# Mutating a minibinder against Cysteine-rich DPF motif domain-containing protein 1

The target is the metazoan Cysteine-rich DPF motif domain-containing protein 1, or possibly one domain of it.

Target sequence: MEDRKNTEKTTFKCSLCDFTSRYDYYGRNPPFSKSIVLLEDAYLIQDPFSPTQSHLTIGSNCTLCSADVCVGQNCSIFYTKRFCIPCVKKNITEFPDEIKTELNKR

Starting binder: QNPAFNYGYSPERYALAQLEIRMRLQKKNPNFYRRVMRRKGISKELTEEIVRRVEKAQTLEEFGRVYQDIIDAQ

Structure prediction before any mutation:
């Protein structure tokens, strides 16, 4: 049986670290949940450990540079939309003090 | 809706929104997730293997691989 079919066609790779994963959906209007409309396109996977049938965000595109970035604390931060850490640092004066504090904790 | 949440989740689903937060919750409350897995029909042996692998995972990549292995086994 061929079990290596096309994982690369649905594979997310973070631009900043080694994180890779297959994903179930990329977009803003996931068909599996009518109650969720995302503000930005995001890569989602199933959550097999959830008490409900839900999904998790594994990454999205940086709002400033469009790079694929994972949700890891060293790669991106969420503030209304997702930003990669390098873009936040380059544009730090454009972010509120709460974001500066959050970066210092990481 | 609460604007502080990523739109991979809403207040009704906030605990399930992103993989890194999910990893932390599962490490903090392994007994809760044991019960969920057992109710879903996952065997005791596989449930304990998953819990052990999650406890050992130190990076998002390692945690994500646990998820992918489970999805592939279904």
């Amino acid at each position: 049986m061929e079990d290596r079919k096309n994982t690369e066609k649905t594979t997310f790779k973070c631009s900043l670290c080694d994180f890779t994963s297959r994903y179930d959906y990329y977009g803003r209007n996931p068909p599996f949940s009518k109650s969720i409309v995302l503000l930005e396109d995001a890569y989602l996977i199933q959550d097999p450990f959830s008490p409900t049938q839900s999904h998790l965000t594994i990454g999205s595109n940086c709002t400033l540079c469009s790079a694929d970035v994972c949700v890891g604390q060293n790669c991106s931060i969420f503030y209304t939309k997702r930003f990669c850490i390098p873009c936040v640092k380059k544009n730090i004066t454009e972010f509120p003090d709460e974001i500066k504090t959050e970066l210092n904790k990481r | 809706q609460n604007p502080a949440f990523n739109y991979g989740y809403s207040p009704e689903r906030y605990a399930l929104a992103q993989l890194e937060i999910r990893m932390r919750l599962q490490k903090k409350n392994p007994n809760f997730y044991r019960r969920v897995m057992r109710r879903k029909g996952i065997s005791k042996e596989l449930t304990e293997e998953i819990v052990r692998r999650v406890e050992k995972a130190q990076t998002l990549e390692e945690f994500g691989r646990v998820y992918q292995d489970i999805i592939d086994a279904q």

Every structure and every effect on binding described here is predicted by computation, not measured.

## 1. R22Y and E61W

Aromatic rings replace charges in binder helices 1 and 4. The starting design has no reliable placement on the target, so the old residues have no assignable contacts. If the budget covers only improved binders, does this mutant qualify?

Result: It doesn't; predicted binding goes down. Its placement is also uncertain, so contacts offer no explanation. The start remains the working design.

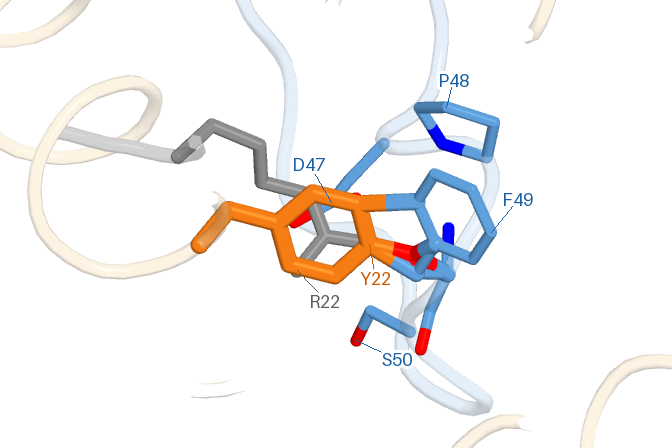
R22Y near target D47, P48, F49 and S50, with the old side chain gray, the new one orange and target residues blue. Dashes in these pictures mark polar contacts in a single prediction; the description keeps to bonds found in a majority of the models.

## 2. Y67R and D72L

Binder helix 4 trades a ring for a positive charge and an acid for a hydrophobe, again with no known contacts. What verdict describes the predicted effect on binding?

Result: Decline. No dependable complex emerges to show which mutation is responsible.

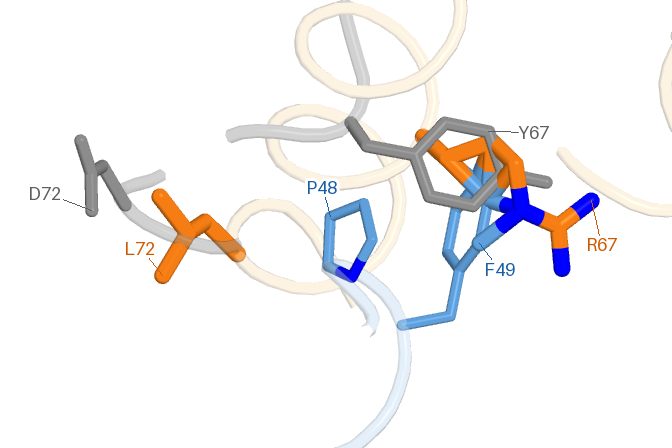
Y67R and D72L, with target P48 and F49.

## 3. R22H and K40F

Two long, basic binder residues in helices 1 and 2, their partners unknown, become rings. Does this mutant gain or lose affinity?

Result: It loses predicted affinity. The binder still has no settled position, leaving the cause open.

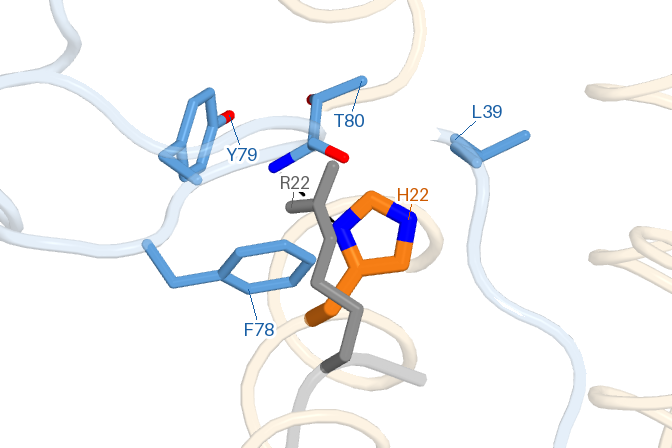
R22H, with target L39, F78, Y79 and T80.

## 4. I71L

Binder I71 in helix 4, which has no defined contacts, becomes its isomer leucine. Is binding impaired?

Result: Not at all; predicted binding is greatly enhanced, and I71L enters the working design. The binder now docks convincingly, with L71 against target Q46 and P48. Leucine branches farther from the backbone and is more at home in a helix, so it may both fit this patch better and steady helix 4.

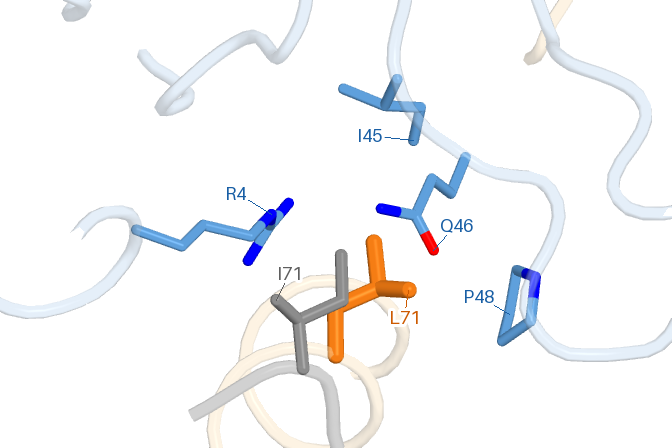
I71L, with target R4, I45, Q46 and P48.

## 5. I70Y

Next door, binder I70 rests on P48 and F49 in a target loop. Gain, loss or no change from a tyrosine here?

Result: A large predicted loss. The binder can no longer be placed reliably. A bulky ring with a polar tip probably fits poorly where a compact hydrophobe meets proline and phenylalanine.

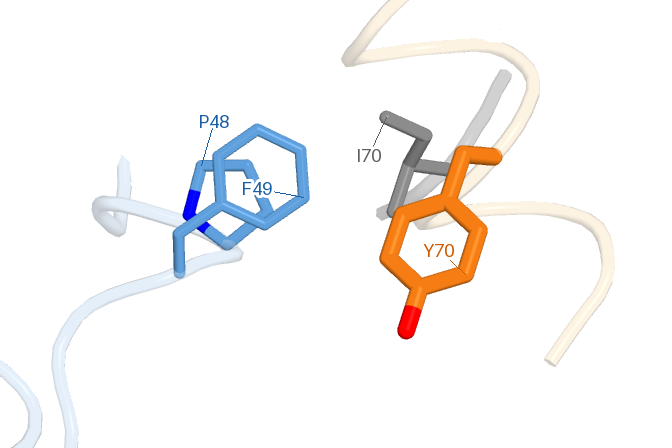
I70Y, with target P48 and F49.

## 6. K40S and L71M

Binder K40 in helix 2 lies against target F49 and hydrogen-bonds to the backbone of target S50. Binder L71 meets target Q46 and P48. Do serine and methionine at these positions weaken or strengthen the association?

Result: They sharply weaken the modelled association, leaving no clear docking. Serine lacks lysine's reach and methionine is more flexible than leucine; either could be responsible.

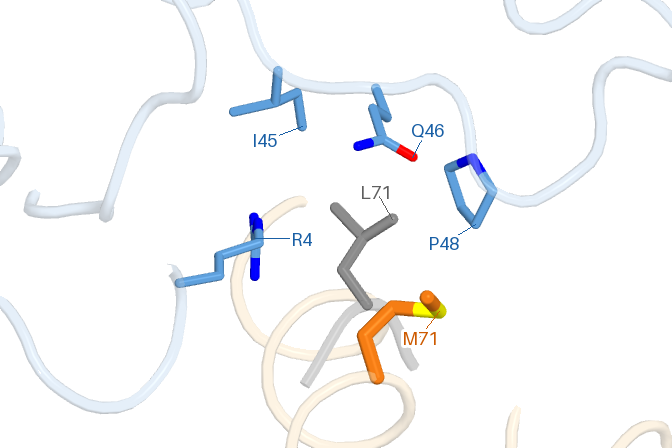
L71M, with target R4, I45, Q46 and P48.

## 7. E61D

Binder E61 in helix 4 contacts target D18 and F19, its negative charge close to that of D18. Does shortening it to aspartate earn a place in a budget reserved for improvements?

Result: It doesn't; predicted binding falls. D61 keeps both partners, while binder E20 picks up target G72 and binder L16 leaves target L44. The shorter acid may have less freedom to avoid the like charge, though the contacts do not settle this.

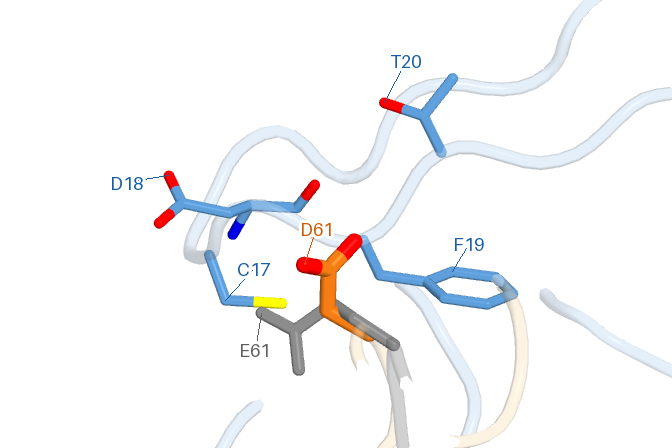
E61D, with target C17, D18, F19 and T20.

## 8. Y9G

Y9 sits in a binder loop with no lasting target contact, and glycine removes its side chain. What is the predicted consequence for binding?

Result: None, or nearly so. G9 also stays clear of the target, suggesting that the ring is dispensable. The working design keeps Y9.

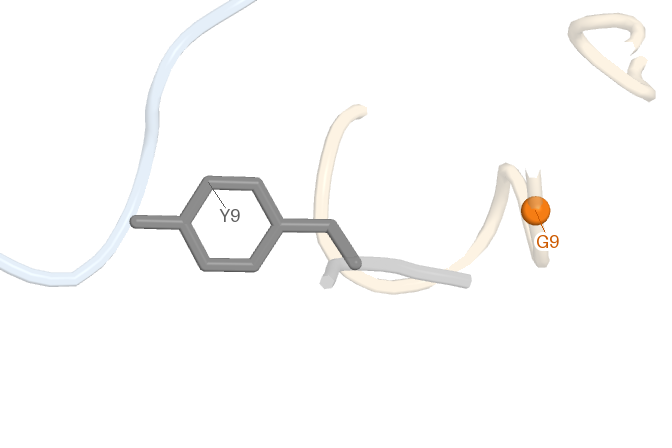
Y9G, with no target residue near enough to draw.

## 9. Y9L

The same unengaged binder tyrosine now becomes leucine. Is affinity gained or lost?

Result: Predicted affinity drops. L9 only grazes target S35 and I36. Binder Q26 gains contact with target F49, but binder L16 loses target L38 and L44. Since glycine is tolerated, the cost may come from leucine rearranging the loop rather than from losing the ring.

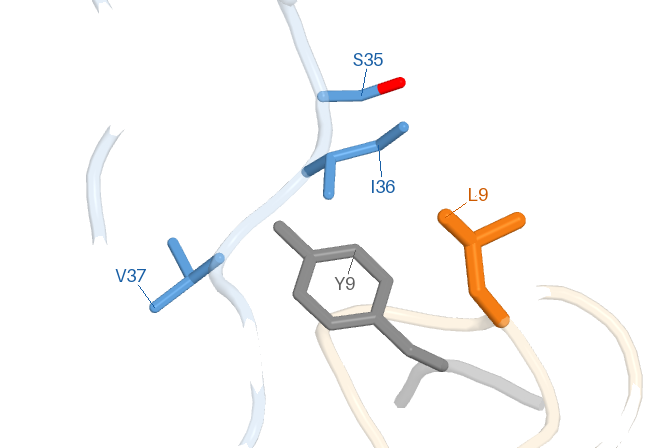
Y9L, with target S35, I36 and V37.

## 10. E61D and Y67F

Binder E61, beside target D18 and F19, is shortened again. Binder Y67, nestled against target P48, F49 and L56, loses its hydroxyl. Does this impair binding?

Result: Yes, predicted binding is severely impaired, and the docking becomes uncertain. E61D alone costs less, which suggests that the hydroxyl matters, at least alongside D61. The packing contacts do not show why.

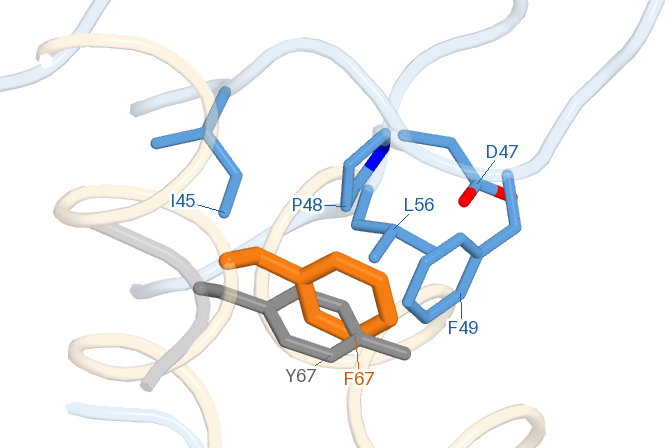
Y67F, with target I45, D47, P48, F49 and L56.

## 11. Q18S and L19K

Binder loop residue Q18 touches target V71 and hydrogen-bonds to target R82. Binder L19 in helix 1 sits against target F19 and I58 and shares a backbone hydrogen bond with target T57. Gain, loss or no change from serine and lysine?

Result: A heavy predicted loss, with no trustworthy complex. Serine may fall short of target R82, and lysine brings charge to a hydrophobic patch, but the two effects cannot be separated.

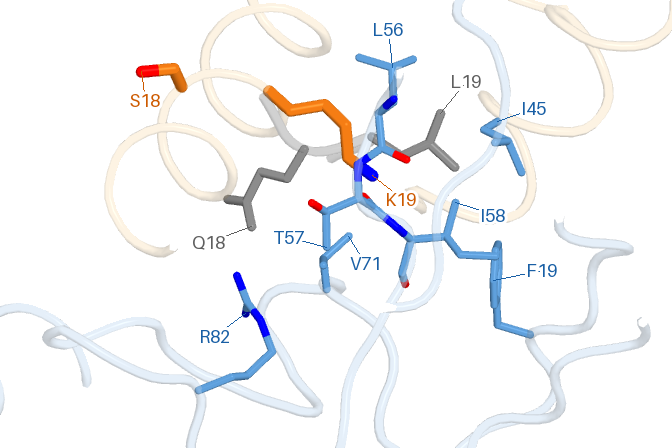
Q18S and L19K, with target F19, T57, I58, V71 and R82.

## 12. Y9G and L16H

Binder Y9, which has no regular partner, becomes glycine. Binder loop residue L16, which leans on target L38 and L44, becomes histidine. Is the association weakened or strengthened?

Result: Strengthened, in the prediction, and both mutations join I71L in the working design. The binder shifts on the target, with H16 touching target L38 but not L44. Y9G alone changes little, so histidine is the likelier cause, perhaps helped by a more flexible loop. Its flat, polar ring may suit a partly exposed site.

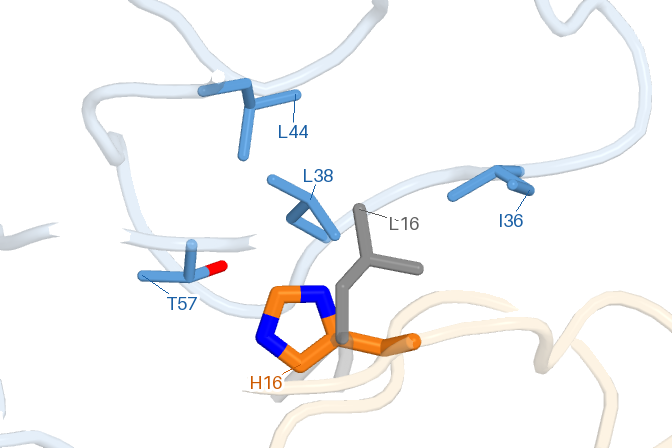
L16H, with target I36, L38, L44 and T57.

## 13. H16L and Q26F

Binder H16, resting on target L38, returns to leucine. Binder Q26 in helix 1, which just brushes target F49, becomes phenylalanine. Is this mutant worth paying for if only tighter binding counts?

Result: No; predicted binding drops steeply. F26 settles against target F49 and binder Y67 gains a hydrogen bond to target D47, but the binder shifts and L16 finds no stable partner. Binder L71 loses target I45, and binder D72 loses its salt bridge to target R4 and its contact with target K5. The new contacts seem poor compensation for loosening the end of helix 4.

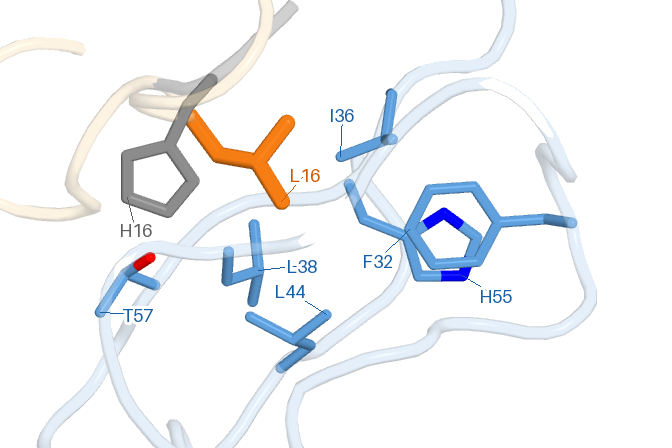
H16L, with target F32, I36, L38, L44, H55 and T57.

## 14. F5Y and Q26F

Binder loop residue F5, lightly touching target F78, gains a hydroxyl. Binder Q26, at the edge of target F49, again becomes phenylalanine. Which word sums up the predicted change in binding?

Result: Decline, and a large one, with no well-defined docking. Q26F is common to this loss and the previous one, which makes it suspect, although neither mutant isolates it.

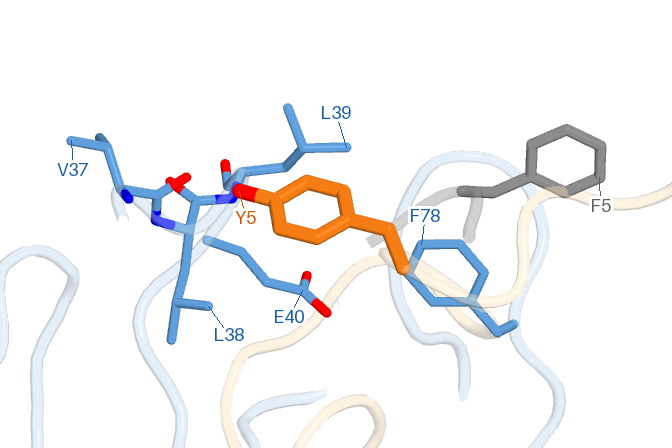
F5Y, with target V37, L38, L39, E40 and F78.

## 15. H16L and E61D

Binder H16 contacts target L38, and binder E61 contacts target D18 and F19. With leucine and aspartate in their places, does affinity rise or fall?

Result: Computed affinity falls. D61 keeps its partners and adds a hydrogen bond to the backbone of target T20, but L16 disengages. Binder Q68 loses its hydrogen bond to the backbone of target R22, and binder L71 and D72 lose target I45 and R4, respectively. Again, a local gain appears to be outweighed by losses along helix 4.

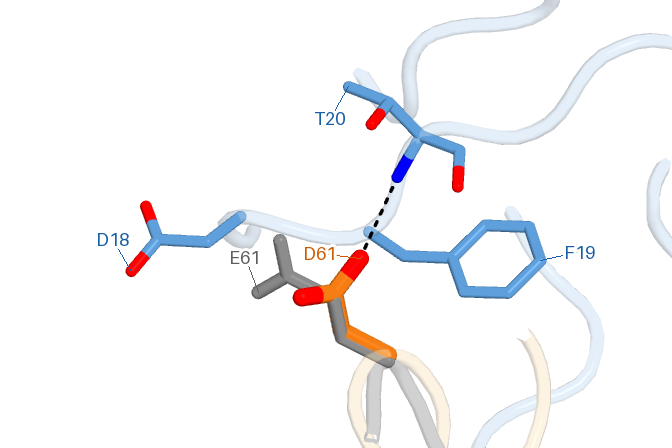
E61D, with target D18, F19 and T20.

## 16. F5M and K40W

Binder F5, skimming target F78, becomes methionine, and binder K40, lying on target F49, becomes tryptophan. Does binding suffer?

Result: Yes, predicted binding suffers badly, and the binder's position is unresolved. Tryptophan may crowd target F49 where a slender lysine fits, though F5M could also contribute.

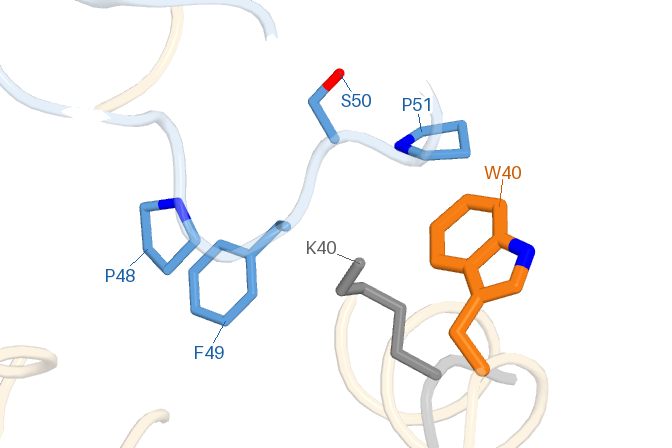
K40W, with target P48, F49, S50 and P51.

## 17. P3L

P3, in a loop near the binder's N-terminus, has no consistent target contact. Does leucine bring a gain, a loss or no change?

Result: Essentially no predicted change. The binder shifts, but L3 is no more engaged than proline, which probably explains the indifference. The working design keeps P3.

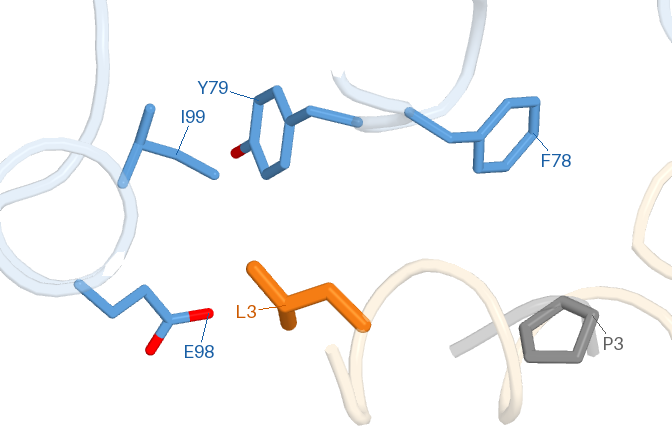
P3L, with target F78, Y79, E98 and I99.

## 18. R13V

Binder loop residue R13 has no persistent partner on the target. Does a small, uncharged valine weaken or strengthen the association?

Result: Neither; the modelled association is about the same. The binder repositions, yet V13 remains off the interface, so the charge appears unnecessary. The mutation is not kept.

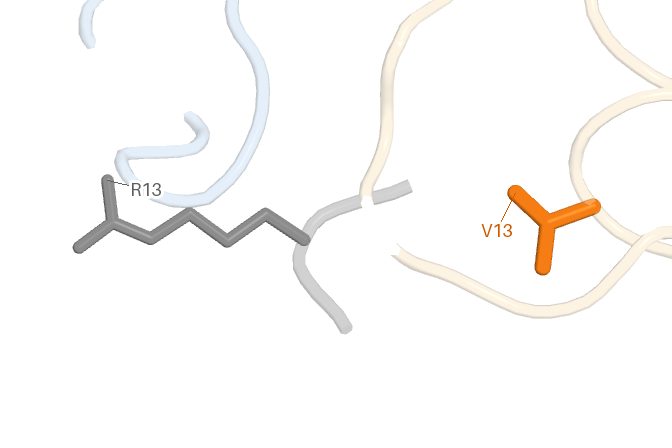
R13V, with no target residue close enough to show.

## 19. K56R

Binder K56 in helix 3 makes no sustained target contact, and arginine preserves its charge. Does this mutant qualify for a budget limited to improvements?

Result: It doesn't; predicted binding is roughly flat. R56 likewise stays off the target, so the swap presumably has little to act on.

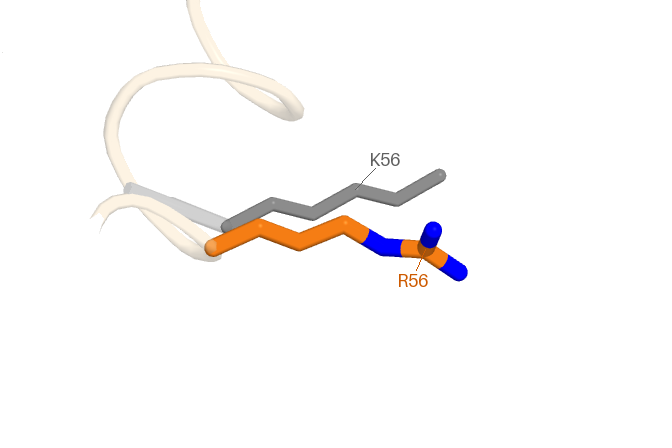
K56R, with no target residue within drawing range.

## What this target wants from a binder

The best design overall is mutant 12, which carries Y9G, L16H and I71L and is predicted to bind far better than the start.

Final binder: QNPAFNYGGSPERYAHAQLEIRMRLQKKNPNFYRRVMRRKGISKELTEEIVRRVEKAQTLEEFGRVYQDILDAQ

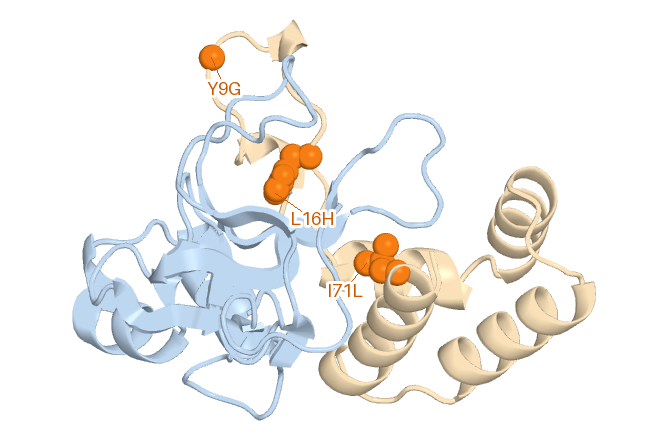
The whole final complex, with the target pale blue, the binder pale orange and the mutations Y9G, L16H and I71L as orange spheres.

The predictions favor a snug, largely hydrophobic fit around target P48 and F49. Binder V36, M37 and K40 meet F49, while Y67 and I70 contact both residues. Binder L71 touches target R4, I45, Q46 and P48. The clearest preferences are leucine over isoleucine at binder position 71 and isoleucine over tyrosine at 70. Tyrosine also seems preferable to phenylalanine at 67.

Elsewhere on helix 4, the favored design uses polar side chains. Binder D72 forms salt bridges with target R4 and R22, binder Q68 hydrogen-bonds to the backbone of target R22, and glutamate does better than aspartate at binder position 61.

A second patch centers on target T57, whose backbone hydrogen-bonds to those of binder A17 and L19. The hydrophobic binder residues L19 and L60 cover target F19, binder Q18 reaches target R82, and binder R22 pairs with target D47. Histidine appears better than leucine at binder position 16, although that evidence comes from paired mutations.

The predictions argue against added aromatic bulk near target F49, clearly at binder position 70 and tentatively at 26 and 40. They also disfavor leucine at binder position 9 and the pairs Q18S with L19K and K40S with L71M. The mutations tried at binder positions 3, 13 and 56 make little difference. Overall, the predictions favor keeping helix 4 seated over adding an isolated contact.